Design review of a minibinder against a Rotaria protein

The target is a 3-hydroxyacyl-CoA dehydrogenase C-terminal domain-containing protein from Rotaria.

Target sequence: MFNATENLTFISHQTTMENIQWRTGLRFLNEAARCLEEQIITSPTDGDIGAVFGLGFPPMKGGPFRFIDTYGVSNIVDLMNKHRNTYDERFAPTQLLVDMAKDNKKFYS

Starting binder: QNFINRLFERAKSFFKDIRESFSPEVQELIDKAAEKSDAAEFLLFYLAFAGDEEEFVEKLKEFLEQ

Predicted structure:
Amino acid sequence: MFNATENLTFISHQTTMENIQWRTGLRFLNEAARCLEEQIITSPTDGDIGAVFGLGFPPMKGGPFRFIDTYGVSNIVDLMNKHRNTYDERFAPTQLLVDMAKDNKKFYS
Amino acid sequence: QNFINRLFERAKSFFKDIRESFSPEVQELIDKAAEKSDAAEFLLFYLAFAGDEEEFVEKLKEFLEQ
């Protein structure tokens, strides 16, 4: 029986490129969140500016923290958990993101 | 600098995983691009994140013709 809420179901419906994009993108977003949690950057704005101008993050996405807010922090955490369950612990979401998801928080108001 | 370096190192760690997700024909293009520039690994990450496979292959070919 097919169920869109199952981890394997979501991943199995991705095209090859979508799968690559999520496997790399989620880890990139997670690392950005970790840098904020560890205070390597002091604000979401500094992180988004740095990623766009320093690394070439797609500017139409607004940077990693803006992207997470637009997509939804809890949706991102859910995707990270789905990938963790399918692949391994490298996809485990940062505690900052987990806590924000529980509290329905965003990086920008 | 630490944030940018940290993210750049993370992107470089994806190179093998990205490469192995493509057909052998595309893998050859990726390998040629990586021989040409260390920045190719970051370009691969950026393009994989921002586009579809057809756009990605076209950008690889354009890069190799420079």

Nothing here has been measured at the bench, and every structure and effect on binding is a model's prediction.

The first candidate carries Arg6Lys/Leu7Glu, and the predicted effect is weaker binding. In the starting binder, Arg6 forms salt bridges with target Glu31 and Glu38, while Leu7 rests against target Phe28, Glu31 and Leu55. The candidate cannot be placed reliably on the target, so its contacts are unknown. A carboxylate among hydrophobic groups and beside another glutamate is a plausible cause, though neither replacement is tried alone. The start remains the working design.

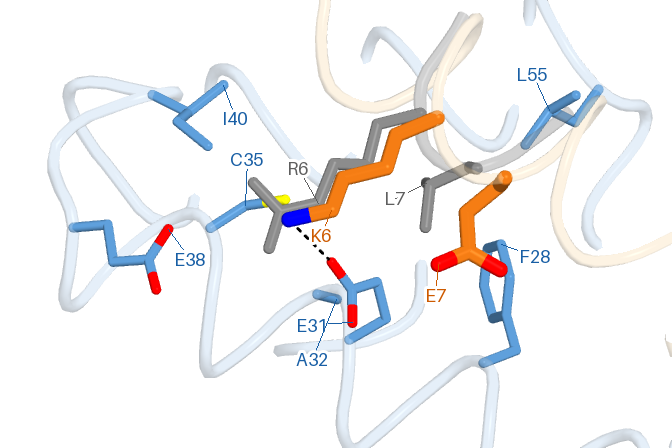
Arg6Lys/Leu7Glu near target Phe28, Glu31, Glu38 and Leu55, with old side chains in gray, new ones in orange and target residues in blue. These views use one predicted model apiece and draw its polar contacts as dashes; the discussion ignores those that don't recur across predictions.

Ala50Phe, in the binder's third helix, is flagged as having little predicted effect on affinity. The alanine only grazes target Gln21, whereas the ring reaches target Pro58. Contacts elsewhere shift both ways, with no evident net benefit, and Ala50 stays.

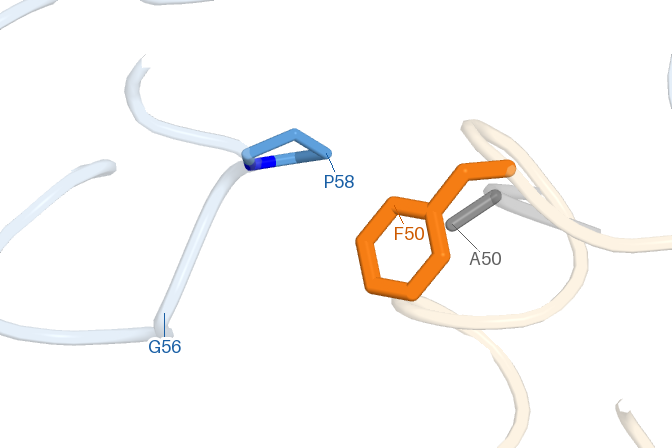
Ala50Phe beside target Gly56 and Pro58.

The model suggests that Phe8Leu/Phe42Tyr leaves recognition of the target about the same. Leucine at binder position 8 touches target Leu55 as phenylalanine does, so that contact seems not to need a ring. Neither residue at 42 holds a steady contact here. The pair is set aside.

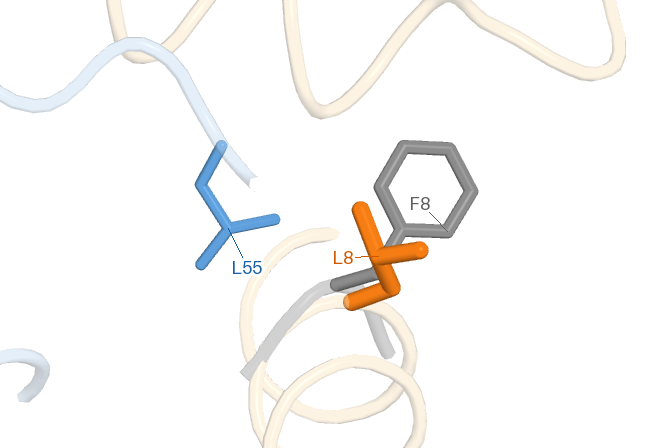
Phe8Leu beside target Leu55.

Grafting Phe3Tyr/Leu43Glu onto the working design is predicted to improve its grip. In the binder's first helix, Tyr3 keeps the ring's contacts with target Cys35, Ile41 and Gly47, trades Ala32 for Gly50, and adds a hydrogen bond to the Gly47 backbone. Farther away, binder Ser21 and Ser23 gain hydrogen bonds to the backbone of target Thr9, Phe10 and Ser12. Position 43 has no stable contact before or after, which makes the tyrosine hydroxyl the more obvious explanation, though it is not isolated. Both replacements are carried forward.

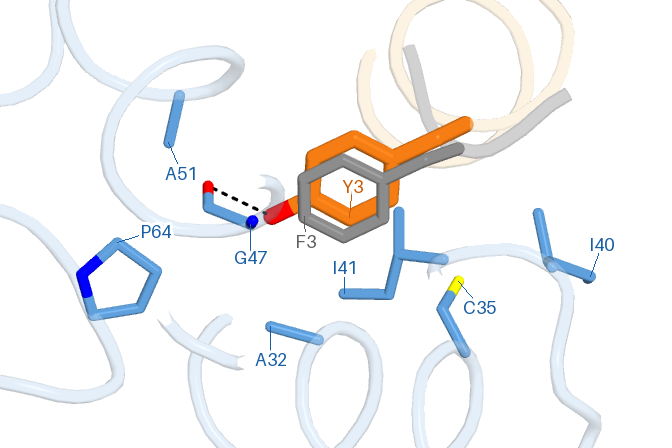
Phe3Tyr among target Cys35, Ile41 and Gly47.

With Phe42Leu/Phe49Met included, the binder is expected to outbind the working design by a wide margin. Binder position 42, now against target Leu55, keeps that contact as leucine. Met49 lies against the same target residues as the ring it replaces, Thr24, Gly25, Phe28 and Phe57, and its backbone gains a hydrogen bond to target Gln21. Binder Tyr46 also picks up target Phe28 and the Leu55 backbone. Slimmer side chains may let the third helix settle more closely. The credit belongs to the pair, and both are kept.

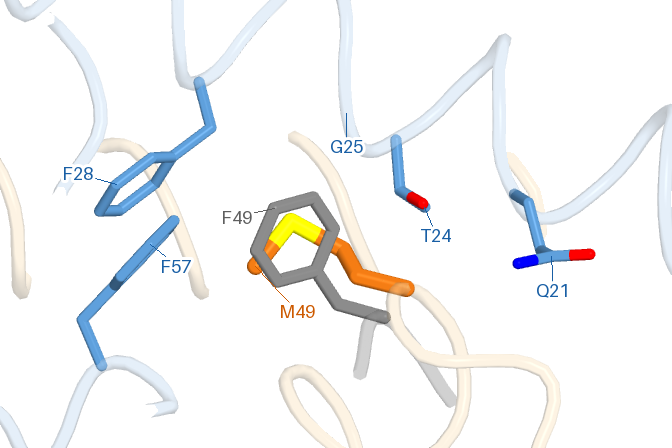
Phe49Met among target Gln21, Thr24, Gly25, Phe28 and Phe57.

The predicted effect of Arg10Ala/Phe14Ile is stronger binding. Binder Arg10 forms a salt bridge with target Glu31 but also sits near the positive charge of target Arg27. Alanine removes both interactions while still touching Glu31. One turn along, Ile14 keeps target Arg27 and Phe28 and exchanges Glu31 for Thr24. Less repulsion and a more compact fit may together outweigh the lost bridge. This becomes the working design.

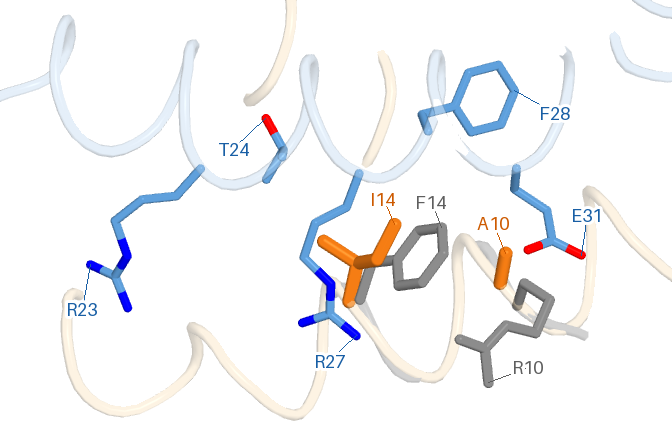
Arg10Ala/Phe14Ile facing target Thr24, Arg27, Phe28 and Glu31.

Phe45Met is flagged for a large predicted loss of affinity. The binder's ring lies against target Thr24 and Phe28, and methionine holds neither steadily. Binder Ile14 also loses target Phe28, and binder Asp17 loses its salt bridge to target Arg27. The rigid ring appears to support the packing around it, and it is retained.

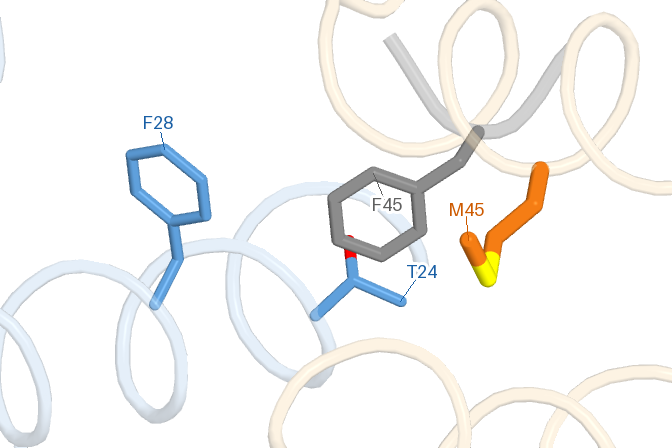
Phe45Met beside target Thr24 and Phe28.

The model suggests that Val26Thr/Phe45Met greatly hinders recognition. Met45 reaches target Thr24 this time, but both it and binder Ile14 again miss target Phe28. In the second helix, the more polar Thr26 gives up valine's contact with target Phe10. Phe45Met alone is already predicted to be very costly, so the threonine's share is unclear. Neither is kept.

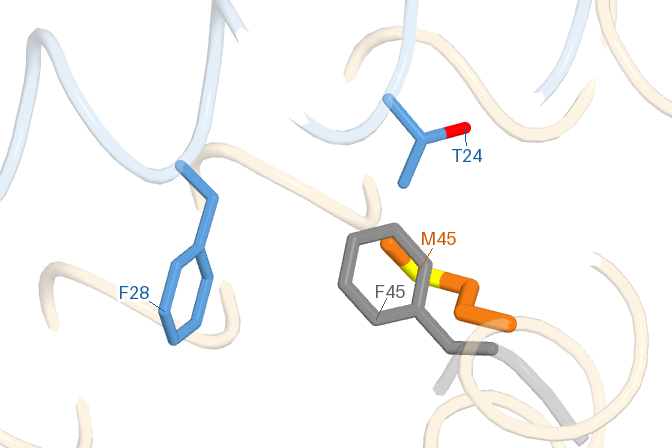
Phe45Met with target Thr24 and Phe28.

Grafting Ala50Phe onto the current working design is predicted to loosen its grip sharply. Alanine's backbone hydrogen bond to target Gln21 gives way to ring contacts with target Gly25, Phe28, Leu29, Phe57 and Phe67. Binder Met49 meanwhile loses target Gln21 and Phe57, and binder Leu42 loses target Leu55. Unlike its earlier placement by target Pro58, the ring here seems to compete for the surface Met49 uses. Ala50 stays.

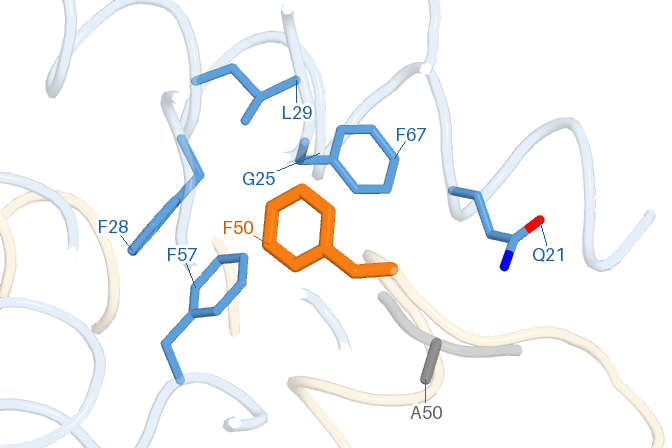
Ala50Phe among target Gln21, Gly25, Phe28, Leu29, Phe57 and Phe67.

With Ile14Arg/Glu54Ala included, the binder is expected to fall far short of the working design. Arg14 loses isoleucine's contact with target Phe28 and brings a positive charge close to target Arg23, Arg27 and Arg90. The binder shifts on the target, and its Asp17 no longer pairs with target Arg27. Position 54 stays clear of the interface, so repulsion at 14 is the likelier cause. The candidate is dropped.

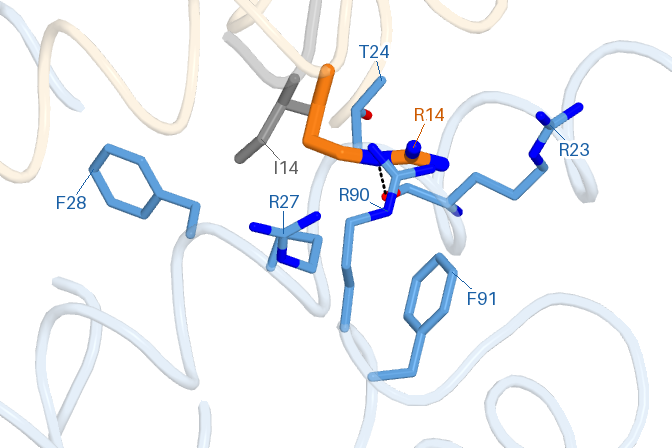
Ile14Arg near target Arg23, Arg27, Phe28 and Arg90.

The expected effect of Tyr46Phe is stronger binding. Removing the binder's hydroxyl gives up hydrogen bonds to the backbone of target Leu55 and Phe57. The ring still covers target Leu55 through Pro58, however, and now reaches Phe28. This largely nonpolar site may reward ring placement more than hydrogen bonding. Phe46 joins the working design.

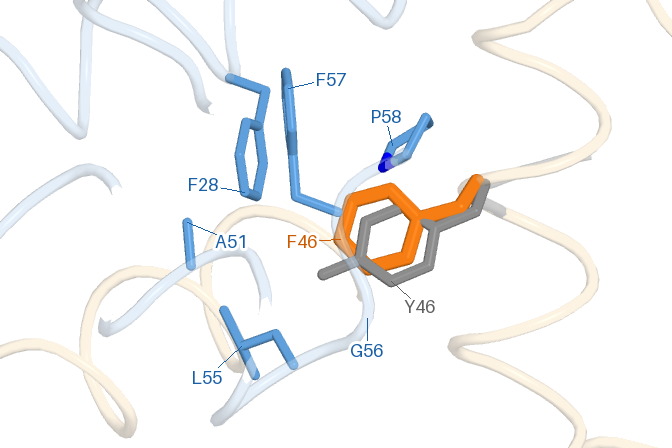
Tyr46Phe against target Phe28, Leu55, Gly56, Phe57 and Pro58.

Ile4Lys/Ala50Phe is flagged as roughly neutral for predicted affinity. Binder Lys4 keeps target Gly54 and Leu55, presumably through its hydrocarbon stem, but loses Gly50. Binder positions 49 and 50 lose their hydrogen bonds to target Gln21, while binder Gly51 gains one. The new ring lies by target Phe57, Pro58, Lys61 and Phe67, away from Gly25 and Phe28, which may be why it is tolerated this time. The working design is unchanged.

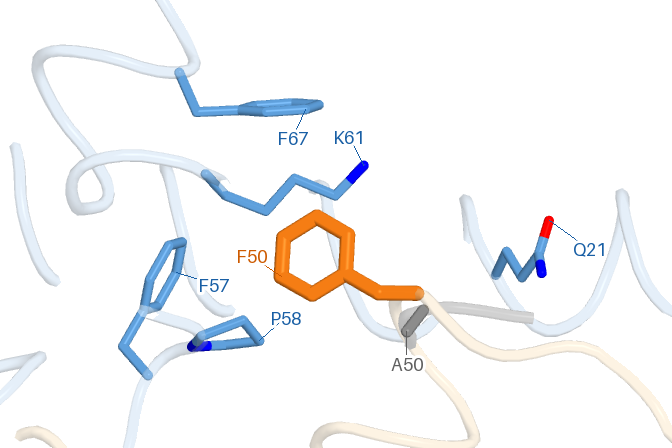
Ala50Phe near target Phe57, Pro58, Lys61 and Phe67.

The model suggests that Ile18Val makes little difference to recognition. Both binder side chains touch target Arg23 and Thr24, so the extra carbon appears dispensable. Ile18 remains.

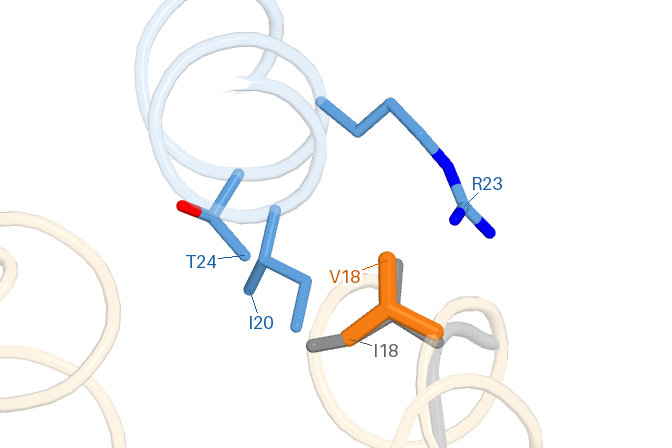
Ile18Val beside target Ile20, Arg23 and Thr24.

Grafting Leu7Met/Glu65Lys onto the working design leaves its predicted grip about the same. Binder Met7 reproduces leucine's contacts with target Phe28, Glu31, Ala32 and Leu55, as suits a hydrophobic residue of similar size. Near the binder's C terminus, Lys65 lets go of target Phe2. Neither replacement is adopted.

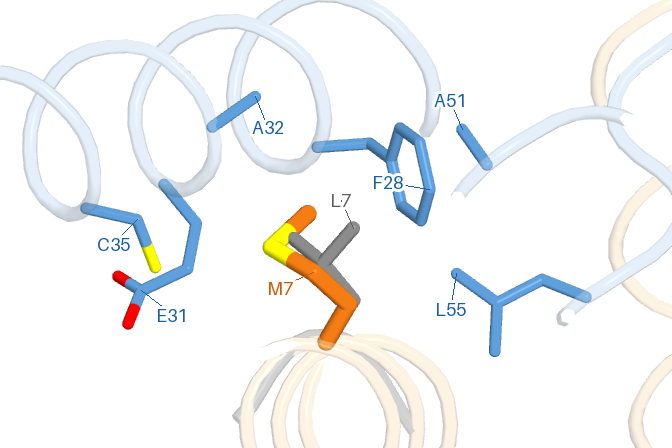
Leu7Met among target Phe28, Glu31, Ala32 and Leu55.

With Leu64Ile/Glu65Asp included, the binder is expected to track the working design closely. Neither residue at binder position 64 engages the target, and the shorter Asp65 loses target Phe2. That contact again looks expendable, and the pair is set aside.

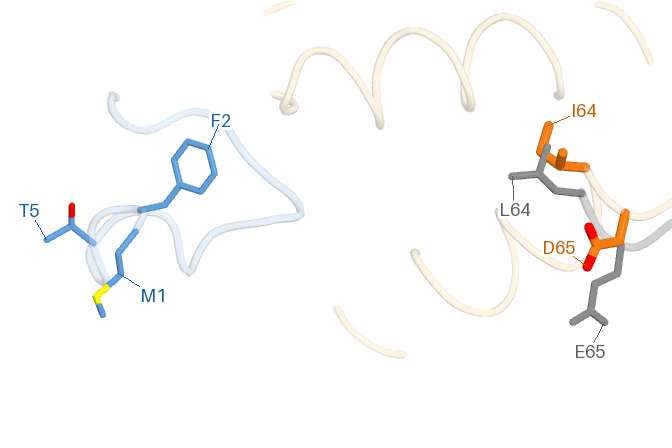
Leu64Ile/Glu65Asp near target Met1, Phe2 and Thr5.

The predicted effect of Ser21Asp/Ala39Leu is weaker binding. Binder Asp21 keeps serine's backbone bond to target Ser12 and its contact with Ile20, adds Thr15, and turns a hydrogen bond to target Arg23 into a salt bridge. Position 39 is off the interface in both forms. These contacts do not explain the loss, and the candidate is dropped.

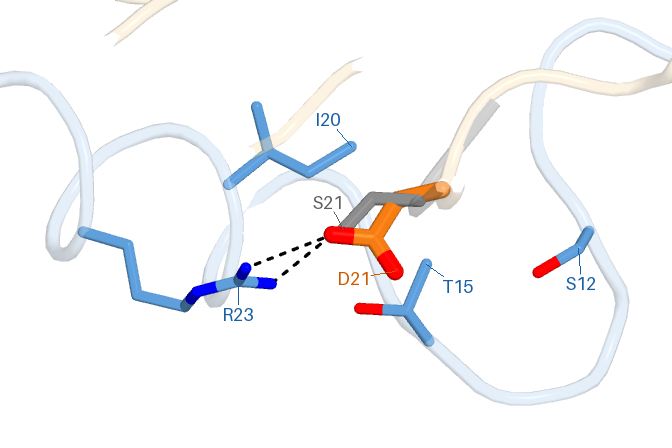
Ser21Asp among target Ser12, Thr15, Ile20 and Arg23.

Gly51Leu, in the loop after the binder's third helix, is flagged for a predicted loss of affinity. Glycine only brushes target Met17 and Gln21, while leucine makes a backbone hydrogen bond to Gln21. However, binder Phe22 loses target Phe10, and binder Ser23 loses its bond to the target Thr9 backbone. The turn may need glycine's conformational freedom to keep the binder aligned with that target loop. Gly51 stays.

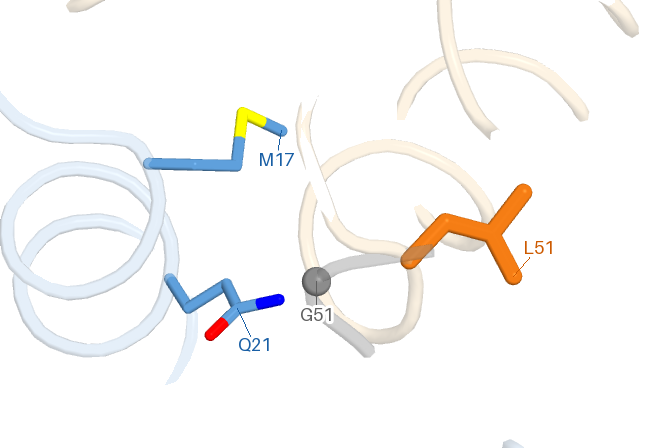
Gly51Leu beside target Met17 and Gln21.

The model suggests that Asn2Ser/Gly51Leu hinders recognition. Binder Ser2 keeps only a faint trace of asparagine's contact with target Ile40. Leu51 again bonds to target Gln21, the same contacts with target Thr9 and Phe10 disappear, and binder Met49 loses its own bond to Gln21. The repeated pattern points to Leu51, and neither replacement is kept.

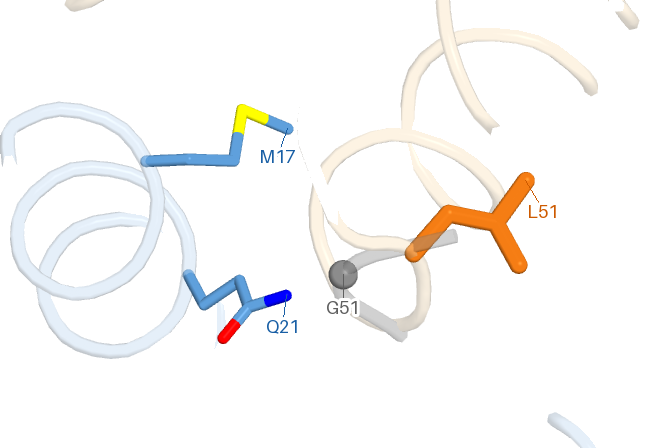
Gly51Leu with target Met17 and Gln21.

The best design overall carries Phe3Tyr/Arg10Ala/Phe14Ile/Phe42Leu/Leu43Glu/Tyr46Phe/Phe49Met. It is predicted to bind far better than the start, with a confidently modelled interface.

Final binder: QNYINRLFEAAKSIFKDIRESFSPEVQELIDKAAEKSDAAELELFFLAMAGDEEEFVEKLKEFLEQ

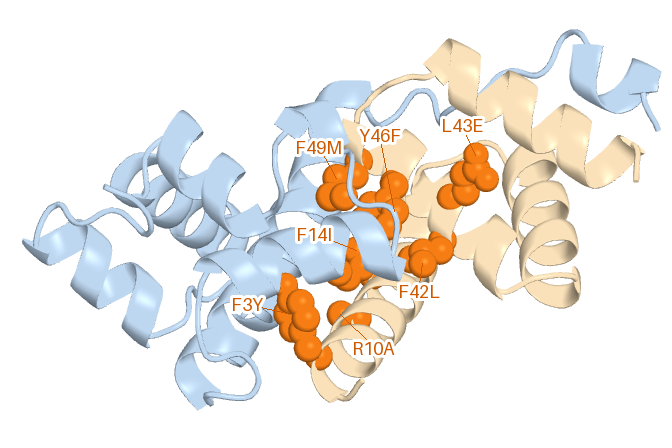
The final complex, with the target in pale blue, the binder in pale orange and side chains that differ from the start as orange spheres.

The predictions favor a binder that surrounds target Phe28 and the stretch from Leu55 to Pro58 with well-fitted hydrophobic side chains. On the binder, that means phenylalanine at 45 and 46, Leu42 together with Met49, leucine or methionine at 7, and compact Ala10 with Ile14. Binder Tyr3 anchors one end at the target Gly47 backbone. At the other, binder Ser21, Phe22, Ser23 and Val26 hold the target loop from Leu8 to Ser12. The favored design also pairs binder Arg6 with target Glu31 and Glu38, and binder Asp17 with target Arg27 and Arg90. Binder positions 8, 18, 64 and 65 appear tolerant of the replacements tried.

The predictions argue against methionine at binder position 45 and leucine in place of Gly51. A ring at 50 is neutral at best, so alanine is the safer choice. Arginine at 14, glutamate at 7 and aspartate at 21 are also suspect, although each appears only in a paired replacement. On this target, an added contact or salt bridge does not by itself predict tighter binding, particularly when it disturbs the packing around target Phe28 or the hold on the target loop.